# A nanobody against the protein component of ribonuclease P

The target was the protein component of ribonuclease P from Bacteroidota, or possibly one domain of it. Its binding site spanned a helix, a stretch of β-sheet and neighbouring loops.

Target sequence: MQLSQRFRKNERLCSRYLIEKLFKEGSSFLVFPIRVTYFQIEGREIARLKSPLQVMFSVSKKRFKKSVQRNRIKRLMRECWRINKSPLTEKINKHEKHIIISLVFIGESIPDFALLNTKIISIIKRLNHLIIGNNTHLPNEK

Starting nanobody: QVQLVESGGGLVQAGGSLRLSCAASGSPVSSQDIGWYRQAPGKQRELVAAIEFDGTISYADSVKGRFTLSRDNAKNTVYLQMNSLKPEDTAVYYCNVFGDRDYWGQGTQVTVSS

Predicted complex (target, then binder):
């Protein structure tokens, strides 16, 4: 039960190479106050991943100067992600996808948990649609 | 970051039609929630039609039945087909992603003469 909802160290996107690739080649969308960037890893680069899904959380230093504030927001995002991620991770595993994601908070104030949780649910639904729902004659057939 | 550019405005007589285009670059239009907005002189900008990433479309009551929103993923473009145009539809029309308050394009002028 708790194990299936844990956010483990191997699910954390930390590779400088993969992070650079994510922001250079990834696609983005906004579910205000969170900007999402995502990229599907294919081919031999799959070996660089410790988990089929890796996620990083960050907060704009432009809007939040104090690290205590940024760390608080990151923890909130990570907790909301942890409790809601299962539908996405299950489908990624089922379809043998390998995805790297960045969630960047761009809001102007520290969000309450309920609002942030609603937004993370919406992000997961959109990612599920974009990653799984784009199987109309695309990459897995080459 | 997705970039959006509006086009297709012009001068048309009442009862006529125009098709506006919202061309996207930088990210797929299919991953965005996009709205068409309009602003008449002296009035506030208002949302007239929206398409969400999953294809869900909604319209303001003032344009429902006359305007049709569509998305062409191959061209990375959202279209607003405007039929049965009225002088009250005269405005600058903008497309934007939901939640992006800081960045608006130049828009495209639609003028409906009586």
């Amino acid at each position: 039960m708790q194990l299936s909802q844990r956010f483990r160290k191997n699910e954390r996107l930390c590779s400088r190479y993969l992070i650079e690739k994510l922001f250079k080649e990834g696609s983005s969308f906004l579910v205000f106050p969170i900007r999402v960037t995502y990229f599907q890893i294919e081919g031999r680069e799959i070996a660089r991943l410790k988990s089929p899904l890796q996620v990083m959380f960050s907060v704009s230093k432009k809007r939040f100067k104090k690290s205590v504030q940024r760390n608080r927001i990151k923890r909130l995002m990570r907790e909301c992600w942890r409790i809601n991620k299962s539908p996405l991770t299950e489908k990624i595993n089922k379809h043998e996808k390998h995805i790297i994601i960045s969630l960047v908070f761009i809001g102007e104030s520290i969000p309450d948990f309920a609002l942030l949780n609603t937004k993370i649910i919406s992000i997961i639904k959109r990612l599920n649609h974009l990653i799984i729902g784009n199987n109309t004659h695309l990459p897995n057939e080459k | 970051q997705v970039q959006l550019v509006e086009s297709g405005g012009g001068l048309v007589q009442a009862g006529g039609s125009l098709r506006l285009s919202c061309a996207a670059s930088g990210s797929p239009v299919s991953s965005q929630d996009i709205g068409w907005y309009r602003q008449a002189p002296g009035k506030q900008r208002e949302l007239v039609a929206a398409i969400e990433f999953d294809g869900t479309i909604s319209y303001a009551d003032s344009v429902k039945g006359r305007f049709t929103l569509s998305r062409d993923n191959a061209k990375n473009t959202v279209y607003l087909q405007m039929n049965s145009l009225k002088p009250e539809d005269t405005a600058v029309y903008y497309c934007n992603v939901f939640g992006d308050r800081d960045y608006w394009g130049q828009g495209t002028q639609v003028t409906v003469s009586s």

Numbering runs sequentially along each chain and follows no antibody scheme. All structures and outcomes here were computed, and none was measured in an assay. Each variant was built on the best design so far, called the reference, and compared with it.

In the starting model, the nanobody's Gln1, Ser27 and Gln32 hydrogen-bonded to target Ser28 on a strand, and Gln32 also lay against target Phe29. On the helix, target Arg126 formed a salt bridge with nanobody Asp33 and a hydrogen bond with the backbone of nanobody Ser31. The nanobody's Phe53 rested on target Arg126 and His129.

## CDR1 and CDR3 across the helix and sheet

With Asp33 to Glu and Gly99 to Phe, the nanobody's predicted grip was far looser than before. Asp33 in CDR1 had paired with target Arg126, while Gly99 in CDR3 had grazed target Leu30 and Phe32. Glutamate keeps the charge but reaches farther, and phenylalanine needs much more room than glycine. Either could have disturbed the fit, and no reliable pose emerged.

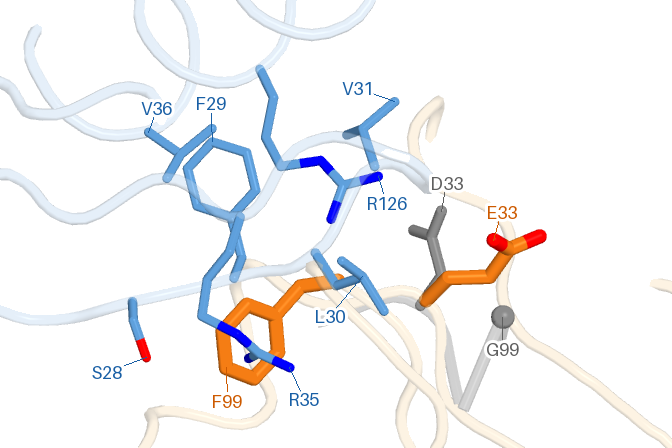
Asp33 to Glu and Gly99 to Phe, overlaid on the reference pose near target Leu30 and Arg126, with old side chains gray, new ones orange and target residues blue. Throughout, dashed lines are the polar contacts of just the one model drawn; the text follows the consensus of the predictions, so the two can differ.

Ser30 to Asp with Asp100 to Asn came out far worse than the reference in predicted binding. Ser30 had only brushed target Leu130, and Asp100 target Leu30. The pair effectively moved a negative charge from CDR3 to CDR1. The complex became uncertain, which such marginal contacts did not explain.

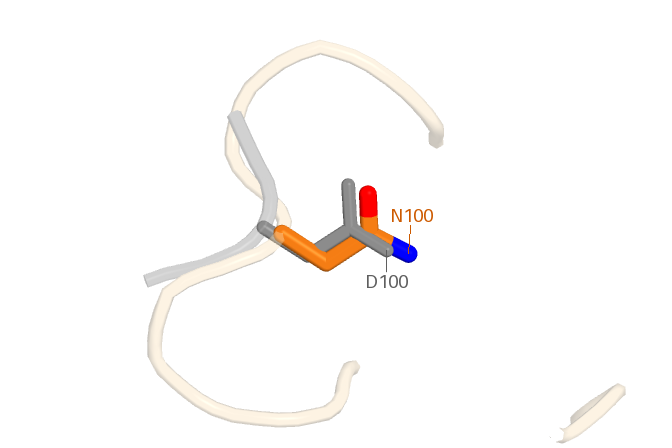
Asp100 to Asn overlaid on the reference pose, with no target residue near enough to draw.

According to the model, Asp100 to Tyr alone likely weakened binding severely. An aromatic ring might seem a better neighbour for target Leu30 than a carboxylate, but the variant had no dependable placement. Perhaps the surrounding loops, as they stood, could not accommodate the ring.

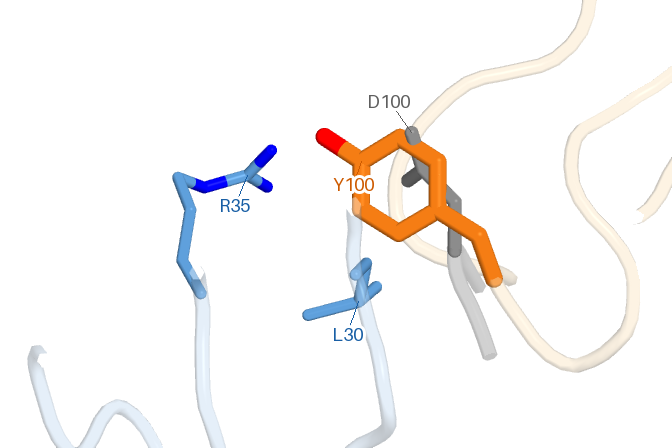
Asp100 to Tyr overlaid on the reference pose, beside target Leu30 and Arg35.

Combining Ser31 to Ile, Gln32 to Trp and Asp33 to Glu gave a much looser computed grip. This stretch of CDR1 had linked the target's helix to its strand, with Ser31 against Leu130, Gln32 bonded to the Ser28 backbone and Asp33 paired with Arg126. All the replacements were larger and may have crowded that junction, though the unresolved pose singled out none.

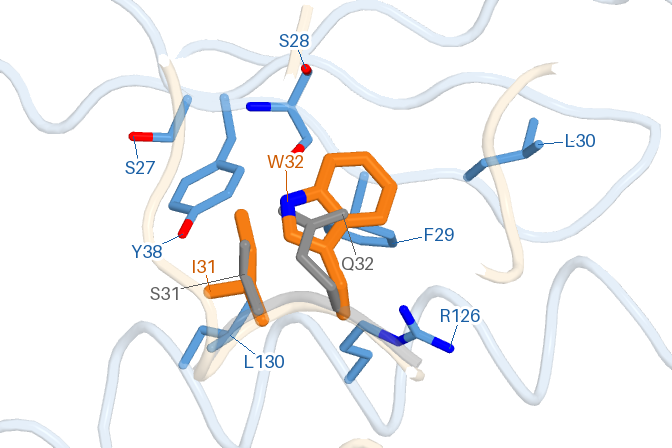
Ser31 to Ile and Gln32 to Trp overlaid on the reference pose, near target Ser28, Phe29, Arg126 and Leu130.

Against the reference, Ser27 to Arg, Gln32 to Tyr and Phe98 to Ile were predicted to be far worse. Ser27 and Gln32 had both hydrogen-bonded to the backbone of target Ser28, whereas Phe98 had only skimmed target Leu30. Such bonds depend on side-chain reach, so losing them was a plausible cost, but the docking was too uncertain to tell.

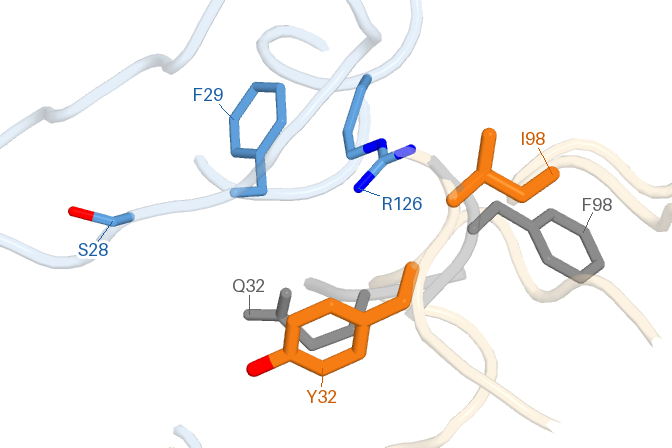
Gln32 to Tyr and Phe98 to Ile, with target Ser28, Phe29 and Arg126.

The model suggested that Asp33 to Gly with Asp102 to Pro greatly diminished binding. Glycine removed the carboxylate that had met target Arg126. Proline removed another that had just reached target Arg63, and it also restricts the backbone. No convincing complex remained to separate these effects.

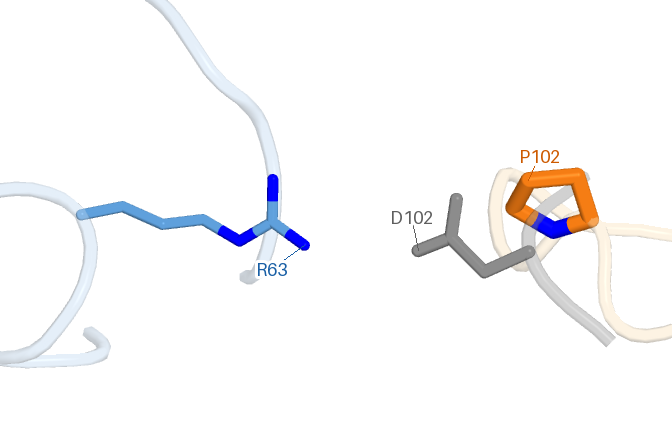
Asp102 to Pro overlaid on the reference pose, next to target Arg63.

The variant carrying Val29 to Ile and Asp100 to Tyr held the target far more loosely in the prediction. Val29 in CDR1 had made no consistent contact, and Asp100 had lain at the fringe of target Leu30. The pose was again unsettled, so a slightly larger residue at 29 did not rescue the tyrosine.

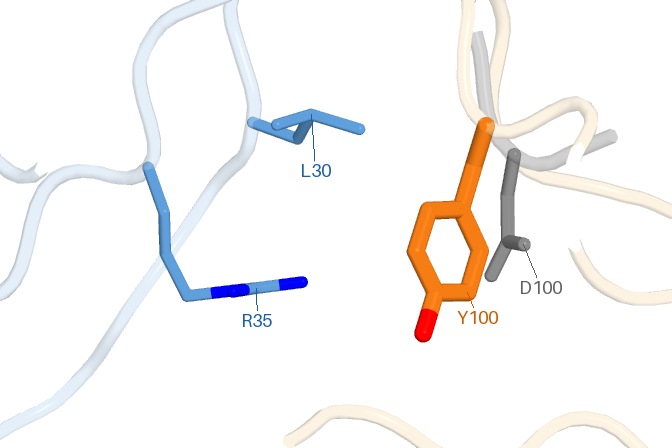
Asp100 to Tyr, with target Leu30 and Arg35.

Ser31 to Leu alone was worse than the reference in computed binding. Serine had sat against target Leu130 with its backbone bonded to target Arg126. Leucine could in principle keep that bond and add nonpolar surface, yet the model could not place the variant with confidence. The old contacts offered no clear reason.

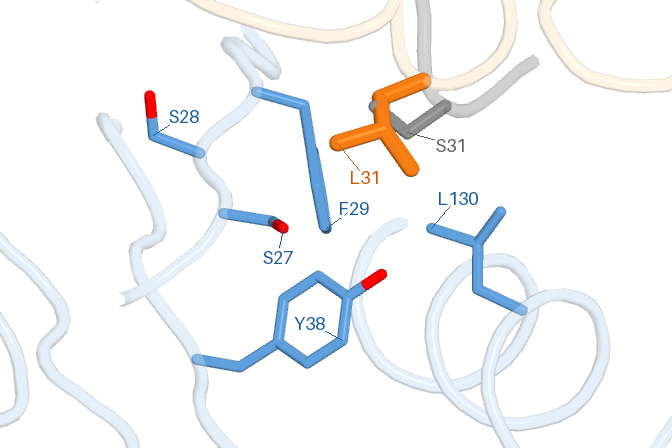
Ser31 to Leu, with target Phe29, Tyr38 and Leu130.

Phe53 to Tyr, Gly99 to Val and Asp100 to Val together likely cost a great deal of binding, by the model's account. Phe53 in CDR2 had covered target Arg126 and His129, and the CDR3 residues had lightly met target Leu30. The added hydroxyl might have fitted poorly, or adjacent β-branched valines might have reshaped CDR3. No trustworthy pose was available to decide.

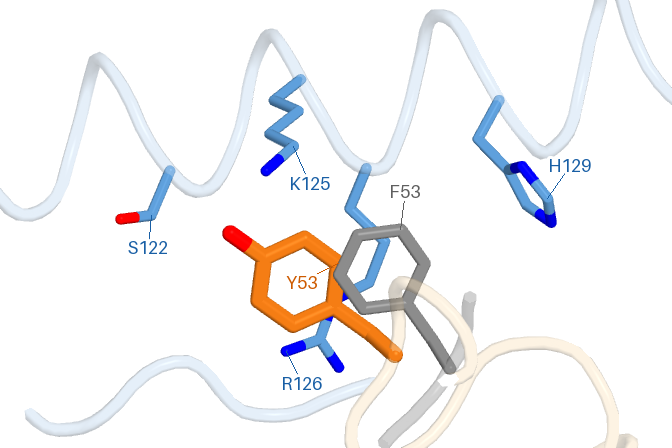
Phe53 to Tyr overlaid on the reference pose, near target Lys125, Arg126 and His129.

With Ser30 to Phe, Gln32 to Thr and Asp33 to Trp, the modelled grip was much weaker. Ser30 had offered little beyond a glancing contact with target Leu130. However, threonine is probably too short to reproduce Gln32's bond to target Ser28, and tryptophan cannot form a salt bridge with target Arg126. The nanobody found no well-defined position.

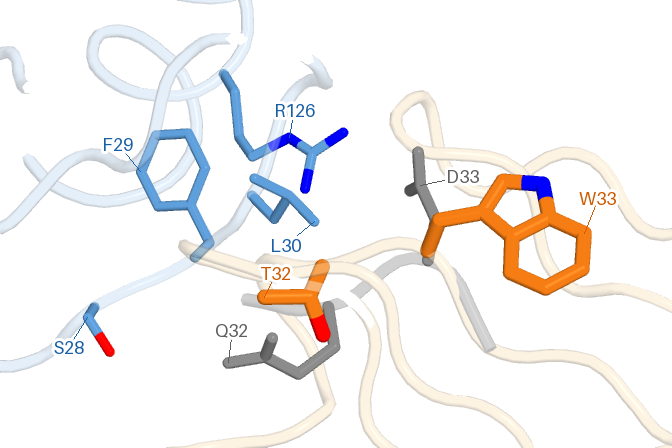
Asp33 to Trp and Gln32 to Thr overlaid on the reference pose, near target Ser28, Phe29 and Arg126.

Ser31 to Leu, Phe98 to Leu and Asp100 to Tyr together bettered the reference in predicted binding, and the variant replaced it. The pose shifted. Leu31 nestled against target Phe29, Tyr38 and Leu130 while keeping the backbone bond to Arg126. Tyr100 spread over target Leu30, Phe32 and Ile106, a nonpolar patch well suited to a ring, and Leu98 just reached target Phe32.

Elsewhere, the nanobody's Gln32 bonded to the backbone of target Leu30, its Val97 met the same residue, and its Asp102 came near the like-charged target Glu108. Since Leu31 and Tyr100 had each fared poorly alone, the gain appeared to depend on the combination. The smaller Leu98 may have allowed the shift, but it was never tested separately.

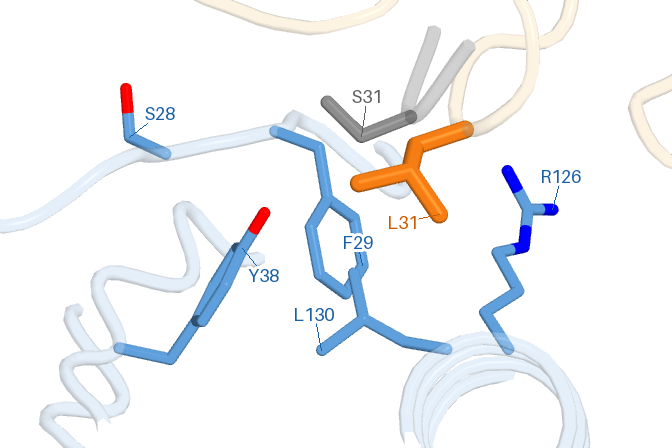
Ser31 to Leu, with target Phe29, Tyr38, Arg126 and Leu130.

In the model, Ser30 to Arg, Ser58 to Gly and Tyr100 to Pro likely impaired binding heavily. Neither serine had a persistent target contact, but Tyr100 had covered target Leu30, Phe32 and Ile106. Losing that ring was the most obvious suspect for the uncertain pose, although the other substitutions could have contributed.

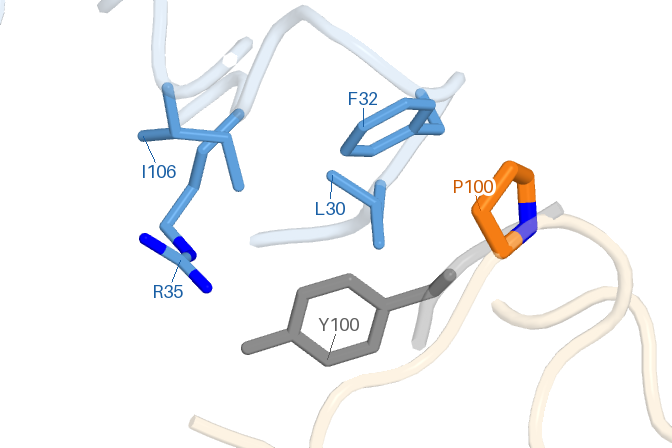
Tyr100 to Pro, with target Leu30, Phe32 and Ile106.

## CDR2 and the neighbouring loops

Glu52 to Asp with Ile57 to Leu gave a tighter predicted grip, and this variant became the reference. Neither CDR2 position made steady contact with the target before or after. Nearby, however, the nanobody's Asp54 gained a salt bridge to Lys125 on the target helix. These conservative substitutions may have acted indirectly by adjusting the loop, and their shares could not be separated.

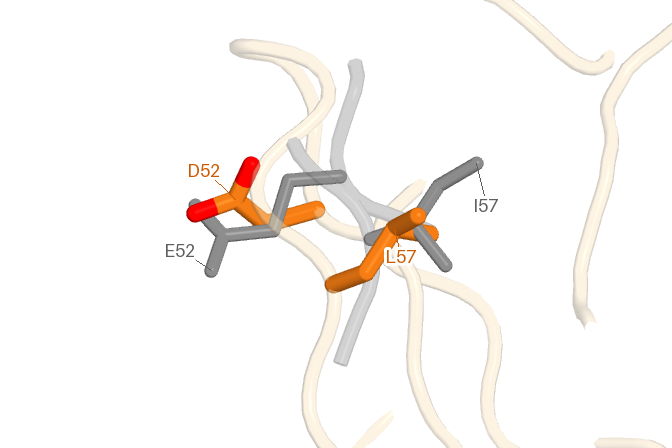
Ile57 to Leu and Glu52 to Asp, with no target residue within drawing range.

Compared with that reference, Leu31 to Val, Gly99 to Ile and Tyr100 to Ile were computed to be far worse. Leu31 had lain against target Phe29 and Leu130, Gly99 had grazed target Phe32, and Tyr100 had covered the patch around it. The replacements were all hydrophobic, yet no secure pose resulted, suggesting that shape mattered as well.

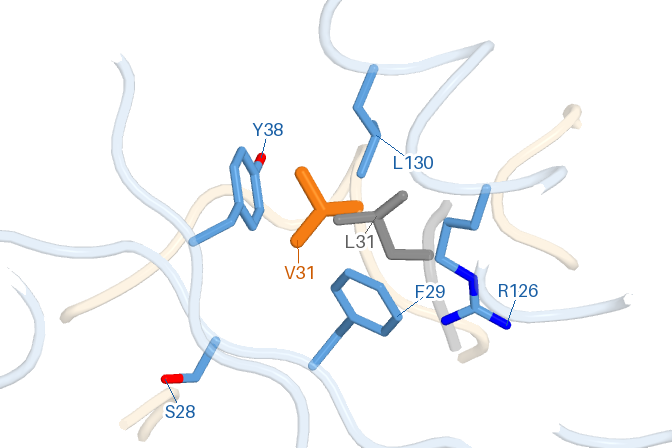
Leu31 to Val, with target Phe29, Tyr38, Arg126 and Leu130.

The prediction for Phe53 to Leu, Asp54 to Tyr and Val97 to Leu was a steep loss of binding. Phe53 had stretched across target Lys125, Arg126 and His129, Asp54 had paired with Lys125, and Val97 had touched target Leu30. The docking became ambiguous, possibly because CDR2 gave up both a flat face and a complementary charge.

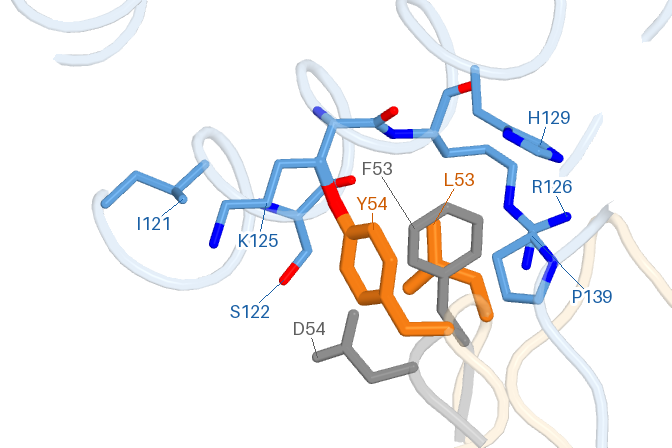
Asp54 to Tyr and Phe53 to Leu, with target Lys125, Arg126 and His129.

Gln32 to Met with Asp102 to Gly left the computed grip far looser. Gln32 had rested on target Phe29 and hydrogen-bonded to the target Leu30 backbone, and methionine matches its size without its amide. Asp102 by then formed a salt bridge with target Arg63. Removing it also ended any repulsion from target Glu108, but the lost polar contacts probably outweighed that, and the pose was poorly defined.

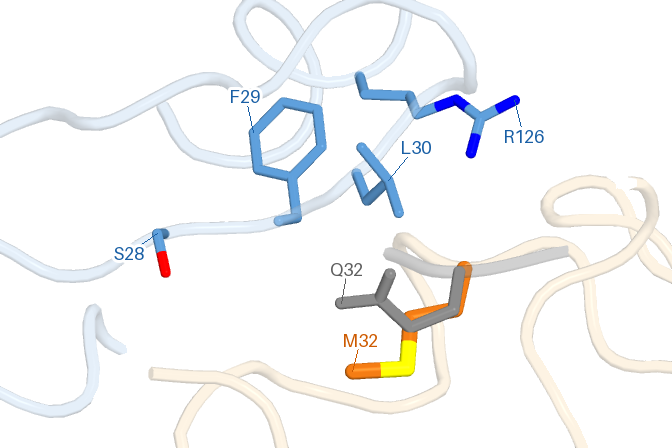
Gln32 to Met overlaid on the reference pose, near target Phe29 and Leu30.

## CDR1 against the helix

Leu31 to Val alone fell below the reference in predicted binding. Like leucine, valine lay against target Phe29 and Leu130 and kept the backbone bond to Arg126, and it also packed against that arginine. The contacts therefore did not explain the decline, though the shorter side chain may have filled the space less well in this pose.

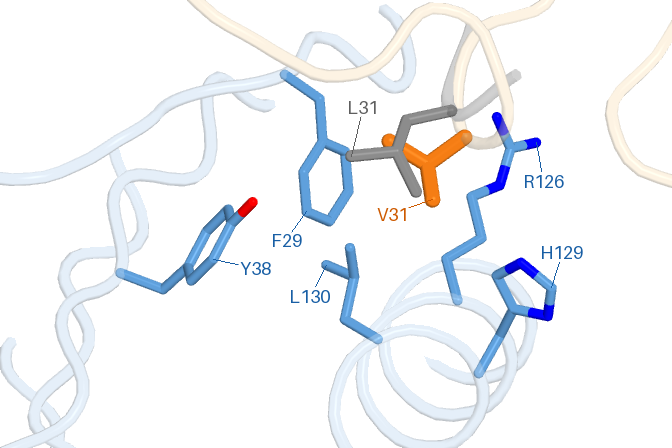
Leu31 to Val, with target Phe29, Arg126, His129 and Leu130.

The model indicated that Ser30 to Met likely enhanced binding, and the substitution was kept. Serine had made no lasting contact in the reference, whereas methionine settled against target His129. Its flexible, nonpolar chain probably supplied the reach to meet the imidazole ring. Aspartate, phenylalanine and arginine had appeared here only alongside other substitutions, so they could not be fairly compared.

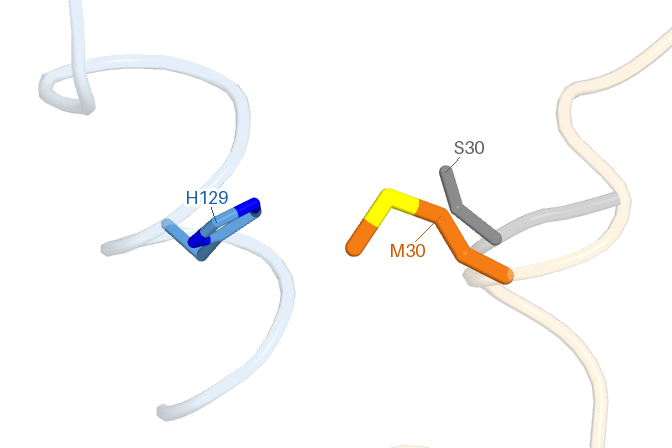
Ser30 to Met, with target His129.

## The interface as a whole

The best design carried Ser30 to Met, Ser31 to Leu, Glu52 to Asp, Ile57 to Leu, Phe98 to Leu and Asp100 to Tyr. It was predicted to bind far better than the starting nanobody, with a confidently modelled interface.

Final nanobody: QVQLVESGGGLVQAGGSLRLSCAASGSPVMLQDIGWYRQAPGKQRELVAAIDFDGTLSYADSVKGRFTLSRDNAKNTVYLQMNSLKPEDTAVYYCNVLGYRDYWGQGTQVTVSS

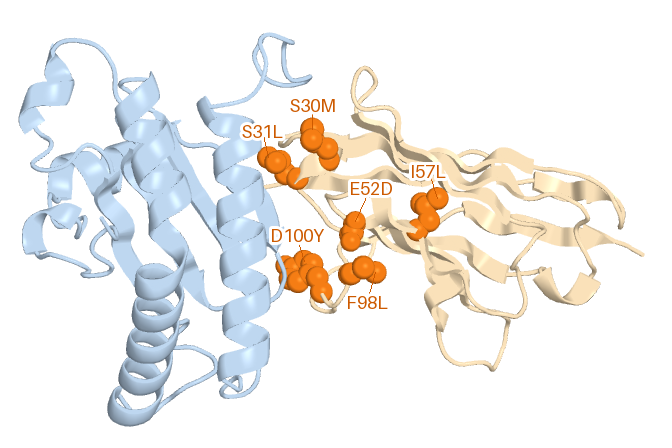
The final complex, with the target pale blue, the nanobody pale orange and side chains that differ from the start as orange spheres.

For this target, the predictions favored nonpolar packing on both helix and sheet. On the nanobody, that meant leucine at 31 against target Phe29 and Leu130, methionine at 30 against target His129, and phenylalanine at 53 along the helix. Tyrosine at 100 covered target Leu30, Phe32 and Ile106, with Val97 alongside. Leu31 and Tyr100 were favored only when introduced together with Leu98.

Around that packing, the favored design placed Asp33, Asp54 and Asp102 opposite target Arg126, Lys125 and Arg63, respectively, with Asp52 and Leu57 possibly supporting CDR2. Its Gln1, Ser27 and Gln32 supplied hydrogen bonds along the target strand from Ser28 to Leu30.

The predictions argued against shortening the nanobody's Leu31 to valine. They also disfavored every variant that replaced its Gln32, Asp33, Phe53, Asp54, Gly99 or Asp102, although each of those carried several substitutions, so the case for any one residue remains tentative.